The target is a phosphotyrosine protein phosphatase I domain-containing protein from an Acidobacteriota bacterium, or possibly one domain of it: MKEILFLCQHGGAKSVIAASHFNRVAAERGLPFVATAAAAEDPYDTVPAPVADYLHREGTDVRELTPHHVAPEEIETAARIITIGCDLSGAHERWDDVPAASEDLEGSVVAIRRHVERLAEDLDGDR

The starting binder is a 113-residue nanobody, numbered sequentially along the chain: DVQLQASGGGSVQAGGSLRLSCVASQNSVKIWLRGWYRQVPGSQRERVALITDQRIEYAGSVEGRFTISRDNAKNSIYLQMNNLKPEDSAVYYCRAITVFNYWGQGTQVTVSS

In silico complex, binder last:
């Protein structure tokens, strides 16, 4: 199973939503990929409550999980590195049109889902 | 947090063997056990062995000597380490994935000549 690395600034919102949704879509479609999230900058201590509540309603409990700054071995292992409103040298793809989850959680979720659906279709076509 | 319990480390003479075990204890999210890494103080963690549903990979320095295996029923992975060398001395960590990467507490392996 190849790895997708999603990064956002603090690793607790946009990247977590992306990884959670991607993993659900990949499992449903039998895609040989798994996704993780990390922070490109200072990580949050916890996933913010609005994000955690949203994900819990979708069946993913992240309330006890702790975001972390991206580690070099995560970058080296990833087949794709996707940044969401943040920067990393060498990223394969950038999603710069996702609103901040703290300002517009619903808009952030909609934008991320659209990107994940397109990504999943691309990966399915490349099988 | 996901709890990863790595065990089986210890001291052994060069040429000896050890078997490492890692069990994941968190049940509220899906957990993918991925492999073994090792770290010497002052260095980055290096991948020793990777296991996925599709493949197993080893670092070149351990290929032919180390074997990774998985027991899905016990939510566990193992590392059989044969013909150990002093340069294999390190803290060994197992890695798991949920939405985040997780590293175990690690287990010390010390190989003396």
């Amino acid at each position: 199973m190849k790895e997708i690395l999603f990064l956002c600034q603090h690793g607790g919102a946009k990247s977590v939503i992306a990884a959670s949704h991607f993993n659900r879509v990949a499992a449903e479609r039998g895609l040989p990929f798994v996704a993780t999230a990390a922070a490109a900058e200072d990580p949050y201590d916890t996933v913010p409550a609005p994000v955690a509540d949203y994900l819990h309603r979708e069946g993913t409990d992240v309330r006890e999980l702790t975001p972390h700054h991206v580690a070099p071995e995560e970058i080296e292992t990833a087949a794709r590195i996707i940044t969401i409103g943040c920067d990393l040298s060498g990223a394969h793809e950038r999603w710069d049109d996702v609103p901040a989850a703290s300002e517009d959680l619903e808009g952030s979720v909609v934008a991320i889902r659209r990107h994940v659906e397109r990504l999943a279709e691309d990966l399915d076509g490349d099988r | 947090d996901v709890q990863l319990q790595a065990s089986g480390g210890g001291s052994v003479q060069a040429g000896g063997s050890l078997r490492l075990s890692c069990v994941a204890s968190q049940n509220s999210v899906k957990i993918w056990l991925r492999g073994w890494y090792r770290q010497v103080p002052g260095s980055q963690r290096e991948r020793v062995a990777l296991i996925t549903d599709q493949r197993i990979e080893y670092a070149g320095s351990v290929e032919g000597r180390f074997t990774i295996s998985r027991d899905n029923a016990k939510n566990s992975i193992y590392l059989q380490m044969n013909n150990l060398k002093p340069e294999d001395s390190a803290v060994y960590y197992c890695r798991a994935i949920t939405v985040f990467n997780y590293w175990g507490q690690g287990t010390q392996v010390t190989v003396s000549s």

The site spans the target's strands at E3 and V34 to A37, helical V16, and the loop from L65 to H68. The binder's CDR3 lies across it: I97 rests on the strands, V99 pairs its backbone with target A37, and F100 sits between target V16 and the loop. Binder R34 and R95 form salt bridges with target E3, CDR2 meets the target's M1, and the framework reaches the acidic area around target E73. All structures and effects on binding here are computed, with no experimental test behind them. Each trial swaps binder residues in the working design, the best so far, and is judged against it.

Trial 1 makes the CDR3 swap F100P, which is predicted to be harmful. The phenylalanine packs against the target's V16, A37, V47 and L65 to H68, whereas the proline variant has no reliable placement. Proline probably cannot fill that space, and it also constrains the loop's backbone.

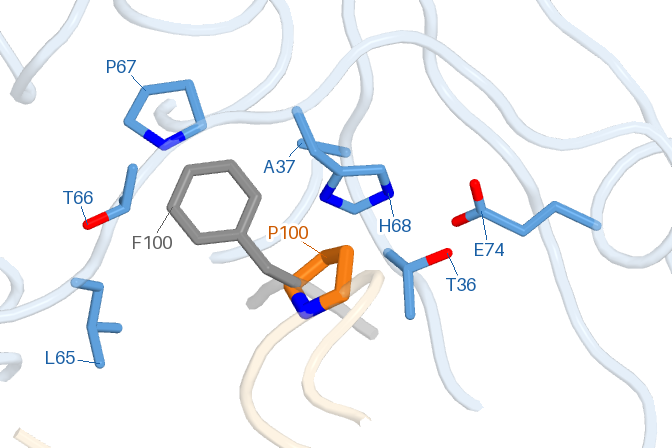
F100P is laid onto the earlier pose near target A37 and L65 to H68, with the old side chain gray, the new one orange and target residues blue. In every panel, a dashed line is a polar contact in that particular model; the text follows the consensus of the predictions, so the two can differ.

Trial 2 combines V29L, Q54L and I97E, and predicted binding is weaker. Originally V29 rests on the target's D61, Q54 grazes its M1 and P32, and I97 covers its E3, V34 and T36. Afterward the docking is uncertain. A glutamate beside target E3 could be repelled, but the three swaps cannot be separated.

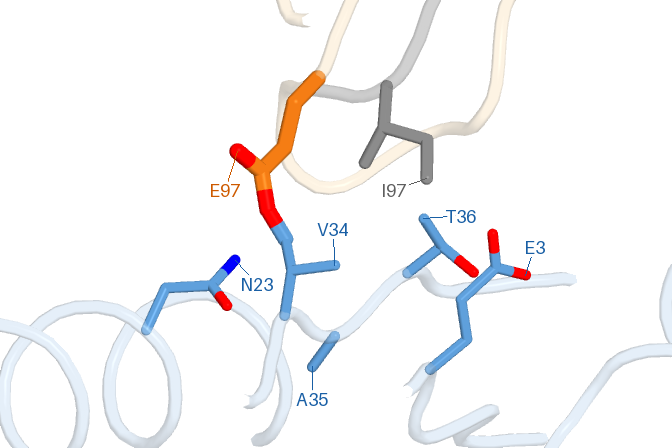
I97E is shown with target E3, N23 and V34 to T36.

In trial 3, S28G, Q54G and F100Y together come out ahead in the prediction. The glycines give up faint contacts, in CDR1 with target D61 and in CDR2 with target M1 and P32. The tyrosine keeps the phenylalanine's packing and adds a hydrogen bond to the backbone of target G11. That bond is appealing, but the gain belongs to the set, and all three swaps enter the working design.

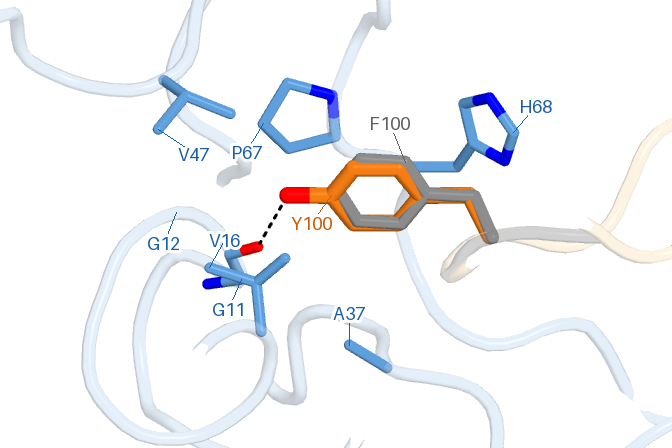
F100Y is shown among target G11, G12, V16, A37, V47, P67 and H68.

With D53L in trial 4, predicted affinity is much lower. This CDR2 aspartate only brushes the target's M1, and the leucine has no lasting contact. So small a change at the interface does not explain the loss; the aspartate may help shape its own loop.

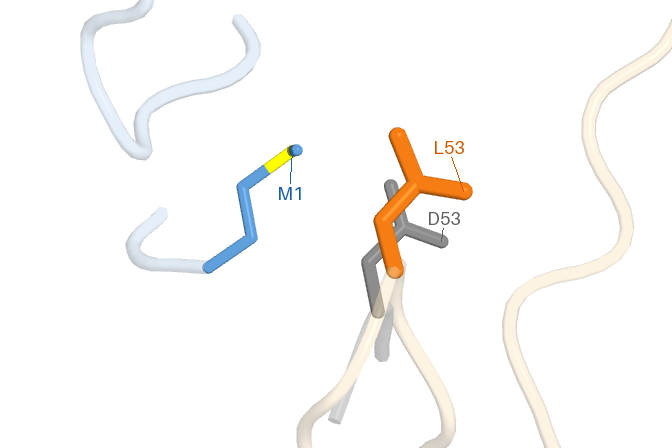
D53L is shown beside target M1.

Trial 5 brings V29F, R95K and Y100M, and predicted binding is sharply reduced, with no dependable pose. V29 hardly meets target D61, but R95 supplies a salt bridge to target E3 and Y100 supplies extensive packing. Lysine keeps the charge with less reach, and methionine stays hydrophobic without a ring. Any of the three swaps could contribute.

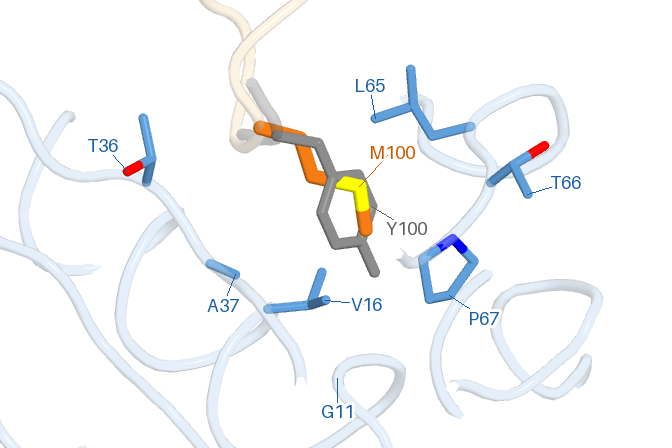
Y100M is shown with target G11, V16, T36, A37 and L65 to P67.

Trial 6 tests I97T, which is predicted to be helpful. Isoleucine packs on the target's E3, V34 and T36, and threonine on T36 alone. Elsewhere, binder Y37 gains a hydrogen bond to target E3, V29 meets target L65, and Q44 meets target E76. Binder W32 leaves target V34, while R34 loses its hydrogen bond to target M1 and its packing on E3. A smaller, more polar residue may let the binder settle differently against the strands. T97 joins the working design.

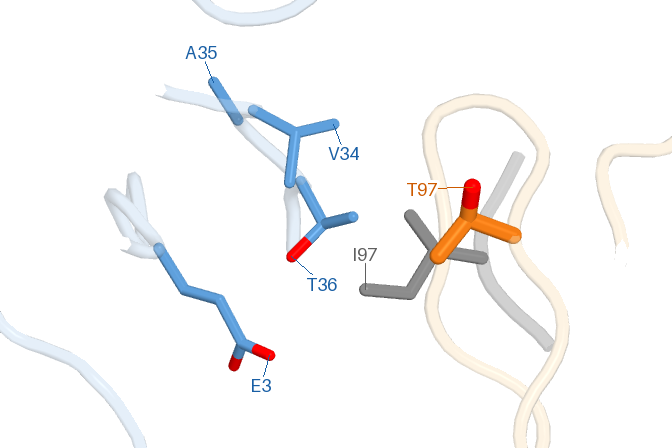
I97T is shown against target E3 and V34 to T36.

Y100F, in trial 7, leaves predicted binding essentially unchanged. The hydrogen bond to target G11 and the contact with target H68 disappear, but the ring keeps its other packing and picks up target V47. This suggests that the ring matters more than the hydroxyl, and cautions against crediting tyrosine for trial 3. The working design keeps Y100.

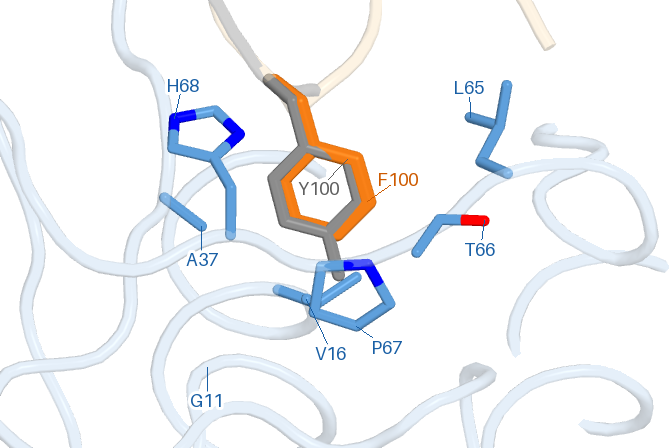
Y100F is shown with target G11, V16, A37 and L65 to H68.

Trial 8 joins T52G, V99M and Y100K, and comes out far behind in the prediction. Beforehand, T52 rests on target M1, V99 packs on target V16 and S20 while bonding to A37, and Y100 occupies its broad pocket. The variant cannot be placed with confidence. A charged lysine seems ill suited to that pocket, though its share of the loss is unknown.

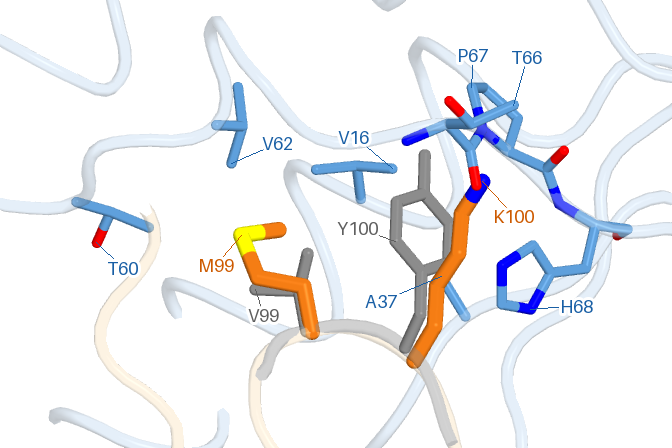
V99M and Y100K are laid onto the earlier pose near target V16, A37, T60, V62 and T66 to H68.

For Y102F in trial 9, predicted binding is much weaker. The CDR3 tyrosine only skims the target's L65, whereas phenylalanine packs against it, and binder Y100 regains target V47. Meanwhile binder Y37 loses its hydrogen bond to target E3, R95 its packing there, and Q44 its contact with target E76. These mixed changes do not clearly account for so large a drop.

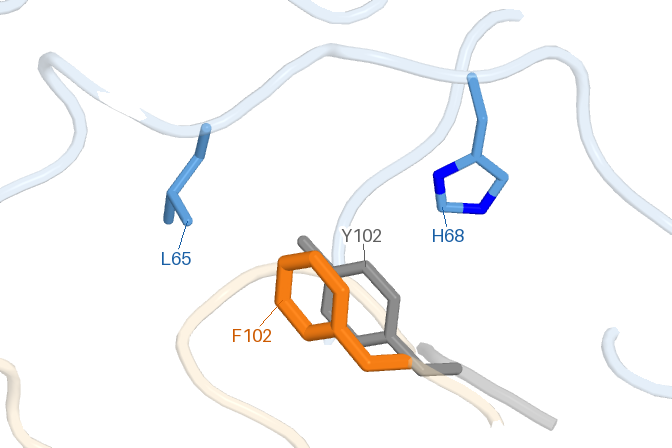
Y102F is shown near target L65 and H68.

Trial 10's swap, T98V, is predicted to be very harmful. Threonine packs on the target's L65, and with valine no convincing complex emerges. The two are nearly the same shape, so the hydroxyl may help organize CDR3, although the target contacts show no such role.

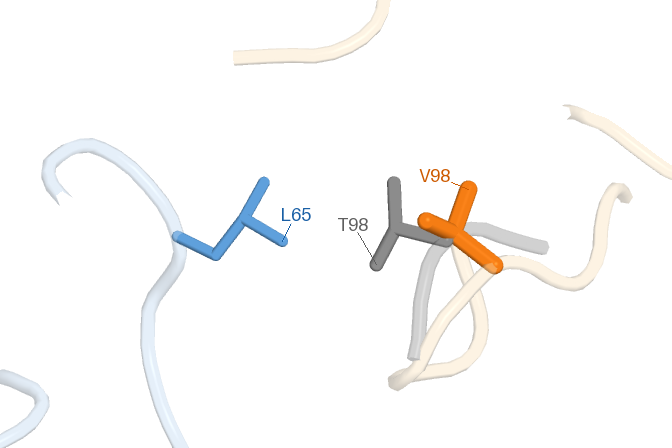
T98V is shown beside target L65.

In trial 11, N101D makes predicted affinity far lower. This CDR3 asparagine lies against the target's T36 and E74. Aspartate loses T36 and puts a negative charge close to E74, while binder R95 loses its packing on target E3. Repulsion between the two carboxylates is a likely cause.

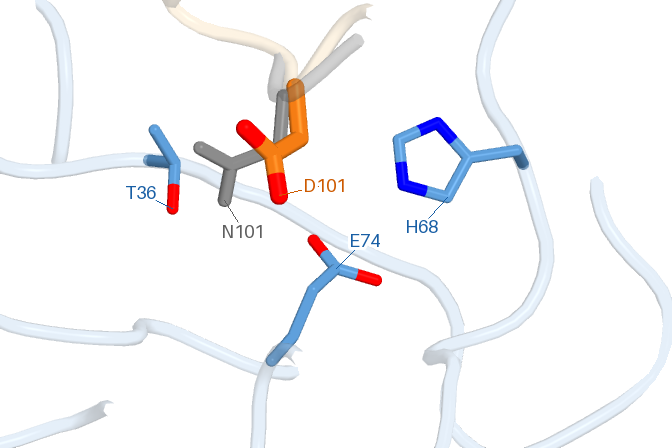
N101D is shown with target T36, H68 and E74.

Trial 12 combines V29L, R95H and N101K, and predicted binding is greatly reduced. The original residues meet the target at L65, at E3, and at T36 and E74, respectively; the variant has no trustworthy pose. Lysine might complement target E74, but the short, mostly neutral histidine is unlikely to preserve the salt bridge to E3. The individual effects remain unresolved.

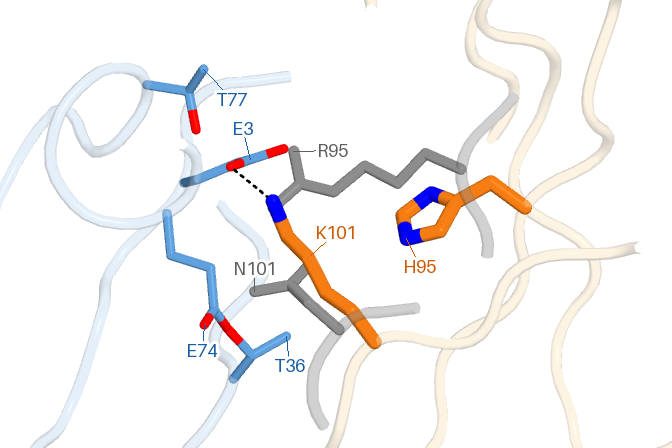
N101K and R95H are shown near target E3, T36, E74 and T77.

T97V, in trial 13, falls far behind in the prediction. Threonine's packing on target T36 gives way to an uncertain docking. Valine is about the same size, so smallness alone cannot explain trial 6. The hydroxyl may be useful, yet isoleucine supported a pose without one, and the contacts do not settle the matter.

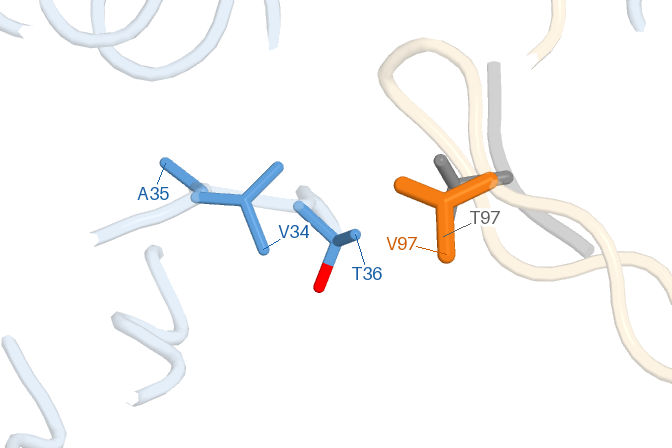
T97V is shown against target V34, A35 and T36.

Trial 14 tries Y100M alone, and predicted binding is far weaker. Tyrosine bonds to target G11 and packs between target V16, A37 and the L65 to H68 loop, while methionine yields no secure placement. Since phenylalanine serves here, the missing feature is probably the flat, rigid ring. This swap could by itself account for trial 5.

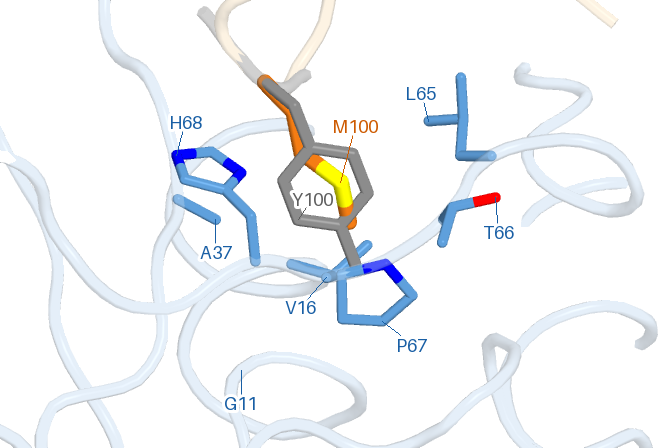
Y100M is shown among target G11, V16, A37 and L65 to H68.

Trial 15 introduces E57L in CDR2, which is predicted to be strongly harmful. Glutamate hydrogen bonds to the backbone of the target's M1, and leucine makes no persistent contact. A hydrocarbon side chain cannot replace that bond, which may help hold this edge of the interface.

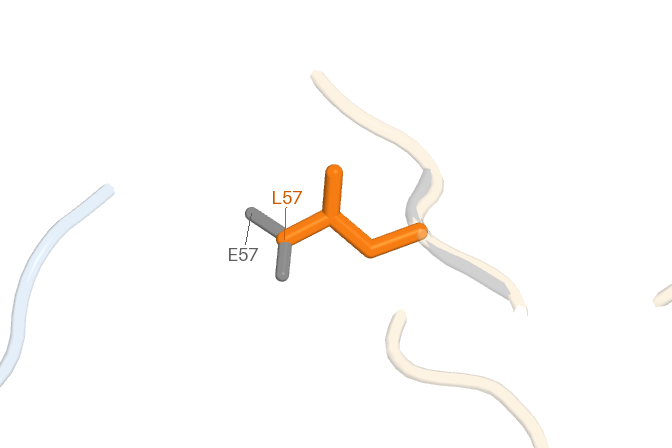
E57L is shown with the old binder laid onto the new pose and no target residue close enough to draw.

With Y100V in trial 16, predicted affinity drops far lower, and the binder's position becomes doubtful. Valine presumably cannot span the distance from target V16 to P67 and H68 as the ring does. Together with methionine, it suggests that hydrophobicity alone is insufficient here.

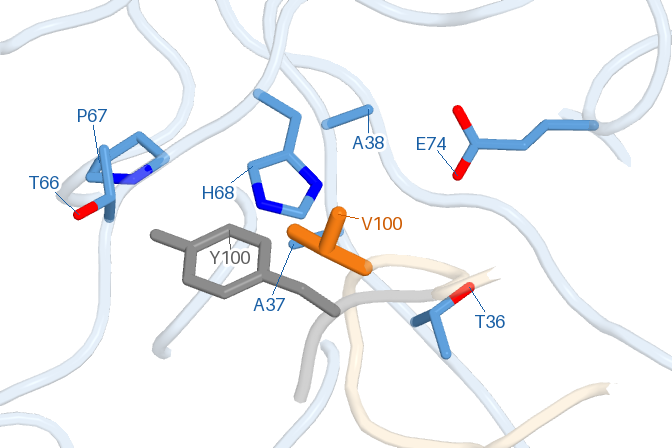
Y100V is laid onto the earlier pose near target T36 to A38, T66 to H68 and E74.

Trial 17 makes L50M, T97R and Y102M, and comes out far behind in the prediction. L50 and Y102 start with only glancing contacts, to target M1 and L65, while T97 sits on target T36. No well-defined complex results. Arginine may be too bulky against the strand, but position 102 is also sensitive, so no one swap takes the blame.

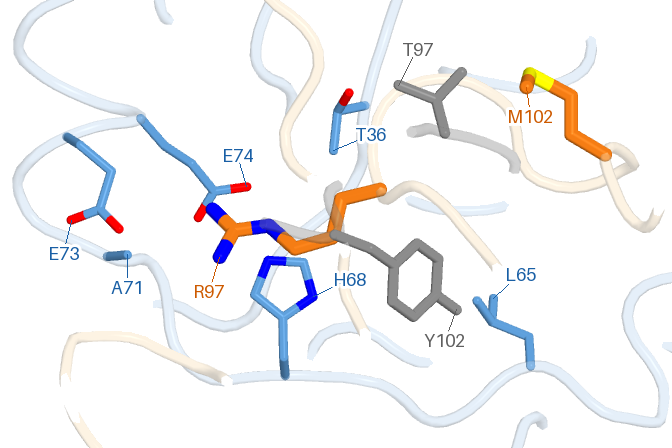
T97R and Y102M are shown near target T36, L65, H68, A71, E73 and E74.

In trial 18, R95L greatly reduces predicted binding. Arginine both packs on the target's E3 and pairs with its charge, and the leucine variant has no reliable pose. Losing the salt bridge is the natural explanation, consistent with trial 12, though the lysine in trial 5 leaves open whether charge alone would suffice.

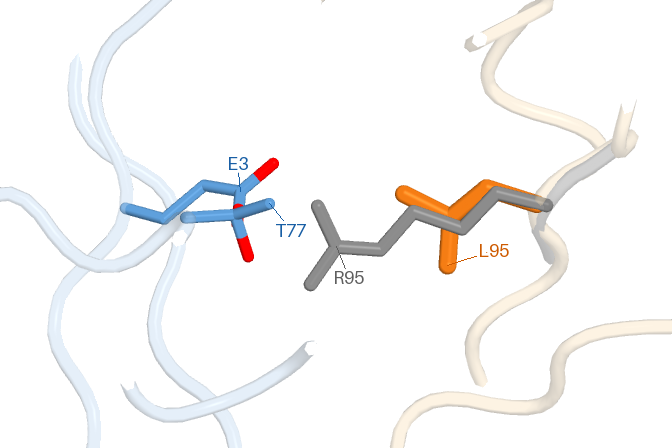
R95L is laid onto the earlier pose near target E3 and T77.

Trial 19 tests L33E in CDR1, and predicted binding is greatly improved. Leucine has no regular target contact, whereas glutamate packs on target V34. New hydrogen bonds link the backbones of binder D1 and target E64, the backbones of binder G28 and target D61, and the backbone of binder K30 with target T60. The glutamate forms no salt bridge to the target, so it may act by repositioning CDR1. The Y37, Q44 and R95 contacts lost in trial 9 vanish here too, suggesting they are dispensable. E33 is carried forward.

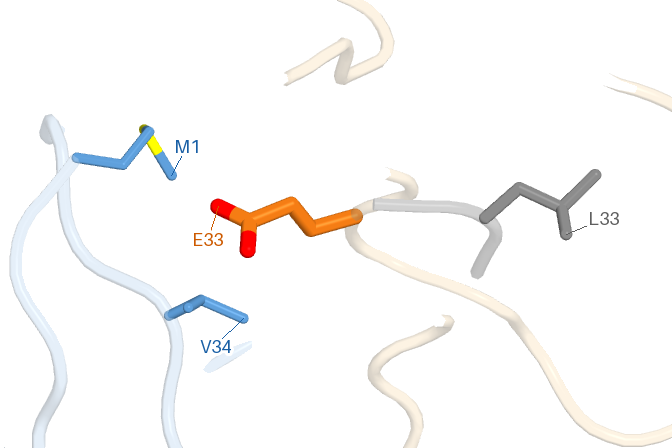
L33E is shown near target M1 and V34, with the old binder laid onto the new pose.

The best design overall carries S28G, L33E, Q54G, I97T and F100Y, and its predicted binding is far stronger than at the start: DVQLQASGGGSVQAGGSLRLSCVASQNGVKIWERGWYRQVPGSQRERVALITDGRIEYAGSVEGRFTISRDNAKNSIYLQMNNLKPEDSAVYYCRATTVYNYWGQGTQVTVSS

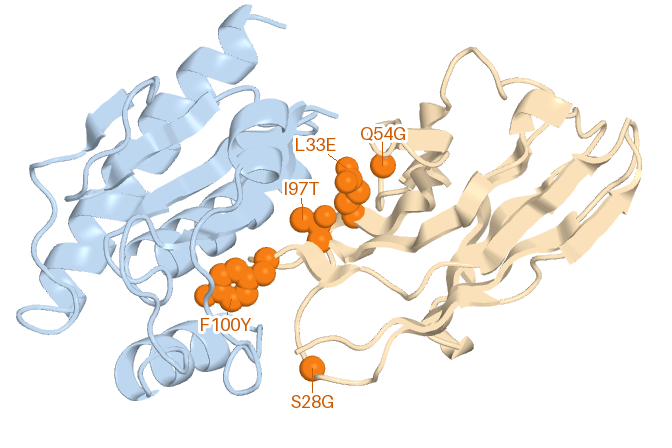
The final complex is shown with the target pale blue, the binder pale orange and side chains that differ from the start as orange spheres.

On this target, the predictions favor an interface built around CDR3. Binder position 100 needs an aromatic ring, tyrosine or phenylalanine, between target V16, A37 and the L65 to H68 loop. Arginine at 95 pairs with target E3, joined in the confidently modelled final complex by framework R47. Threonine is preferred at both 97 and 98, asparagine over aspartate at 101, and tyrosine over phenylalanine at 102. Binder V99 pairs with target A37 and packs on V16, A19 and S20, although it is never varied alone.

Around that center, the predictions favor glutamate at 33, accompanied by CDR1 backbone bonds to target T60 and D61 and by binder W32 lying on target N23, R24 and A27. In CDR2 they favor keeping D53, along with E57 and its bond to target M1. They argue against nonaromatic residues at 100, a negative charge at 101 beside target E74, and hydrophobic replacements for the polar residues at 53, 57, 95, 97 and 98, even when the shape is nearly the same.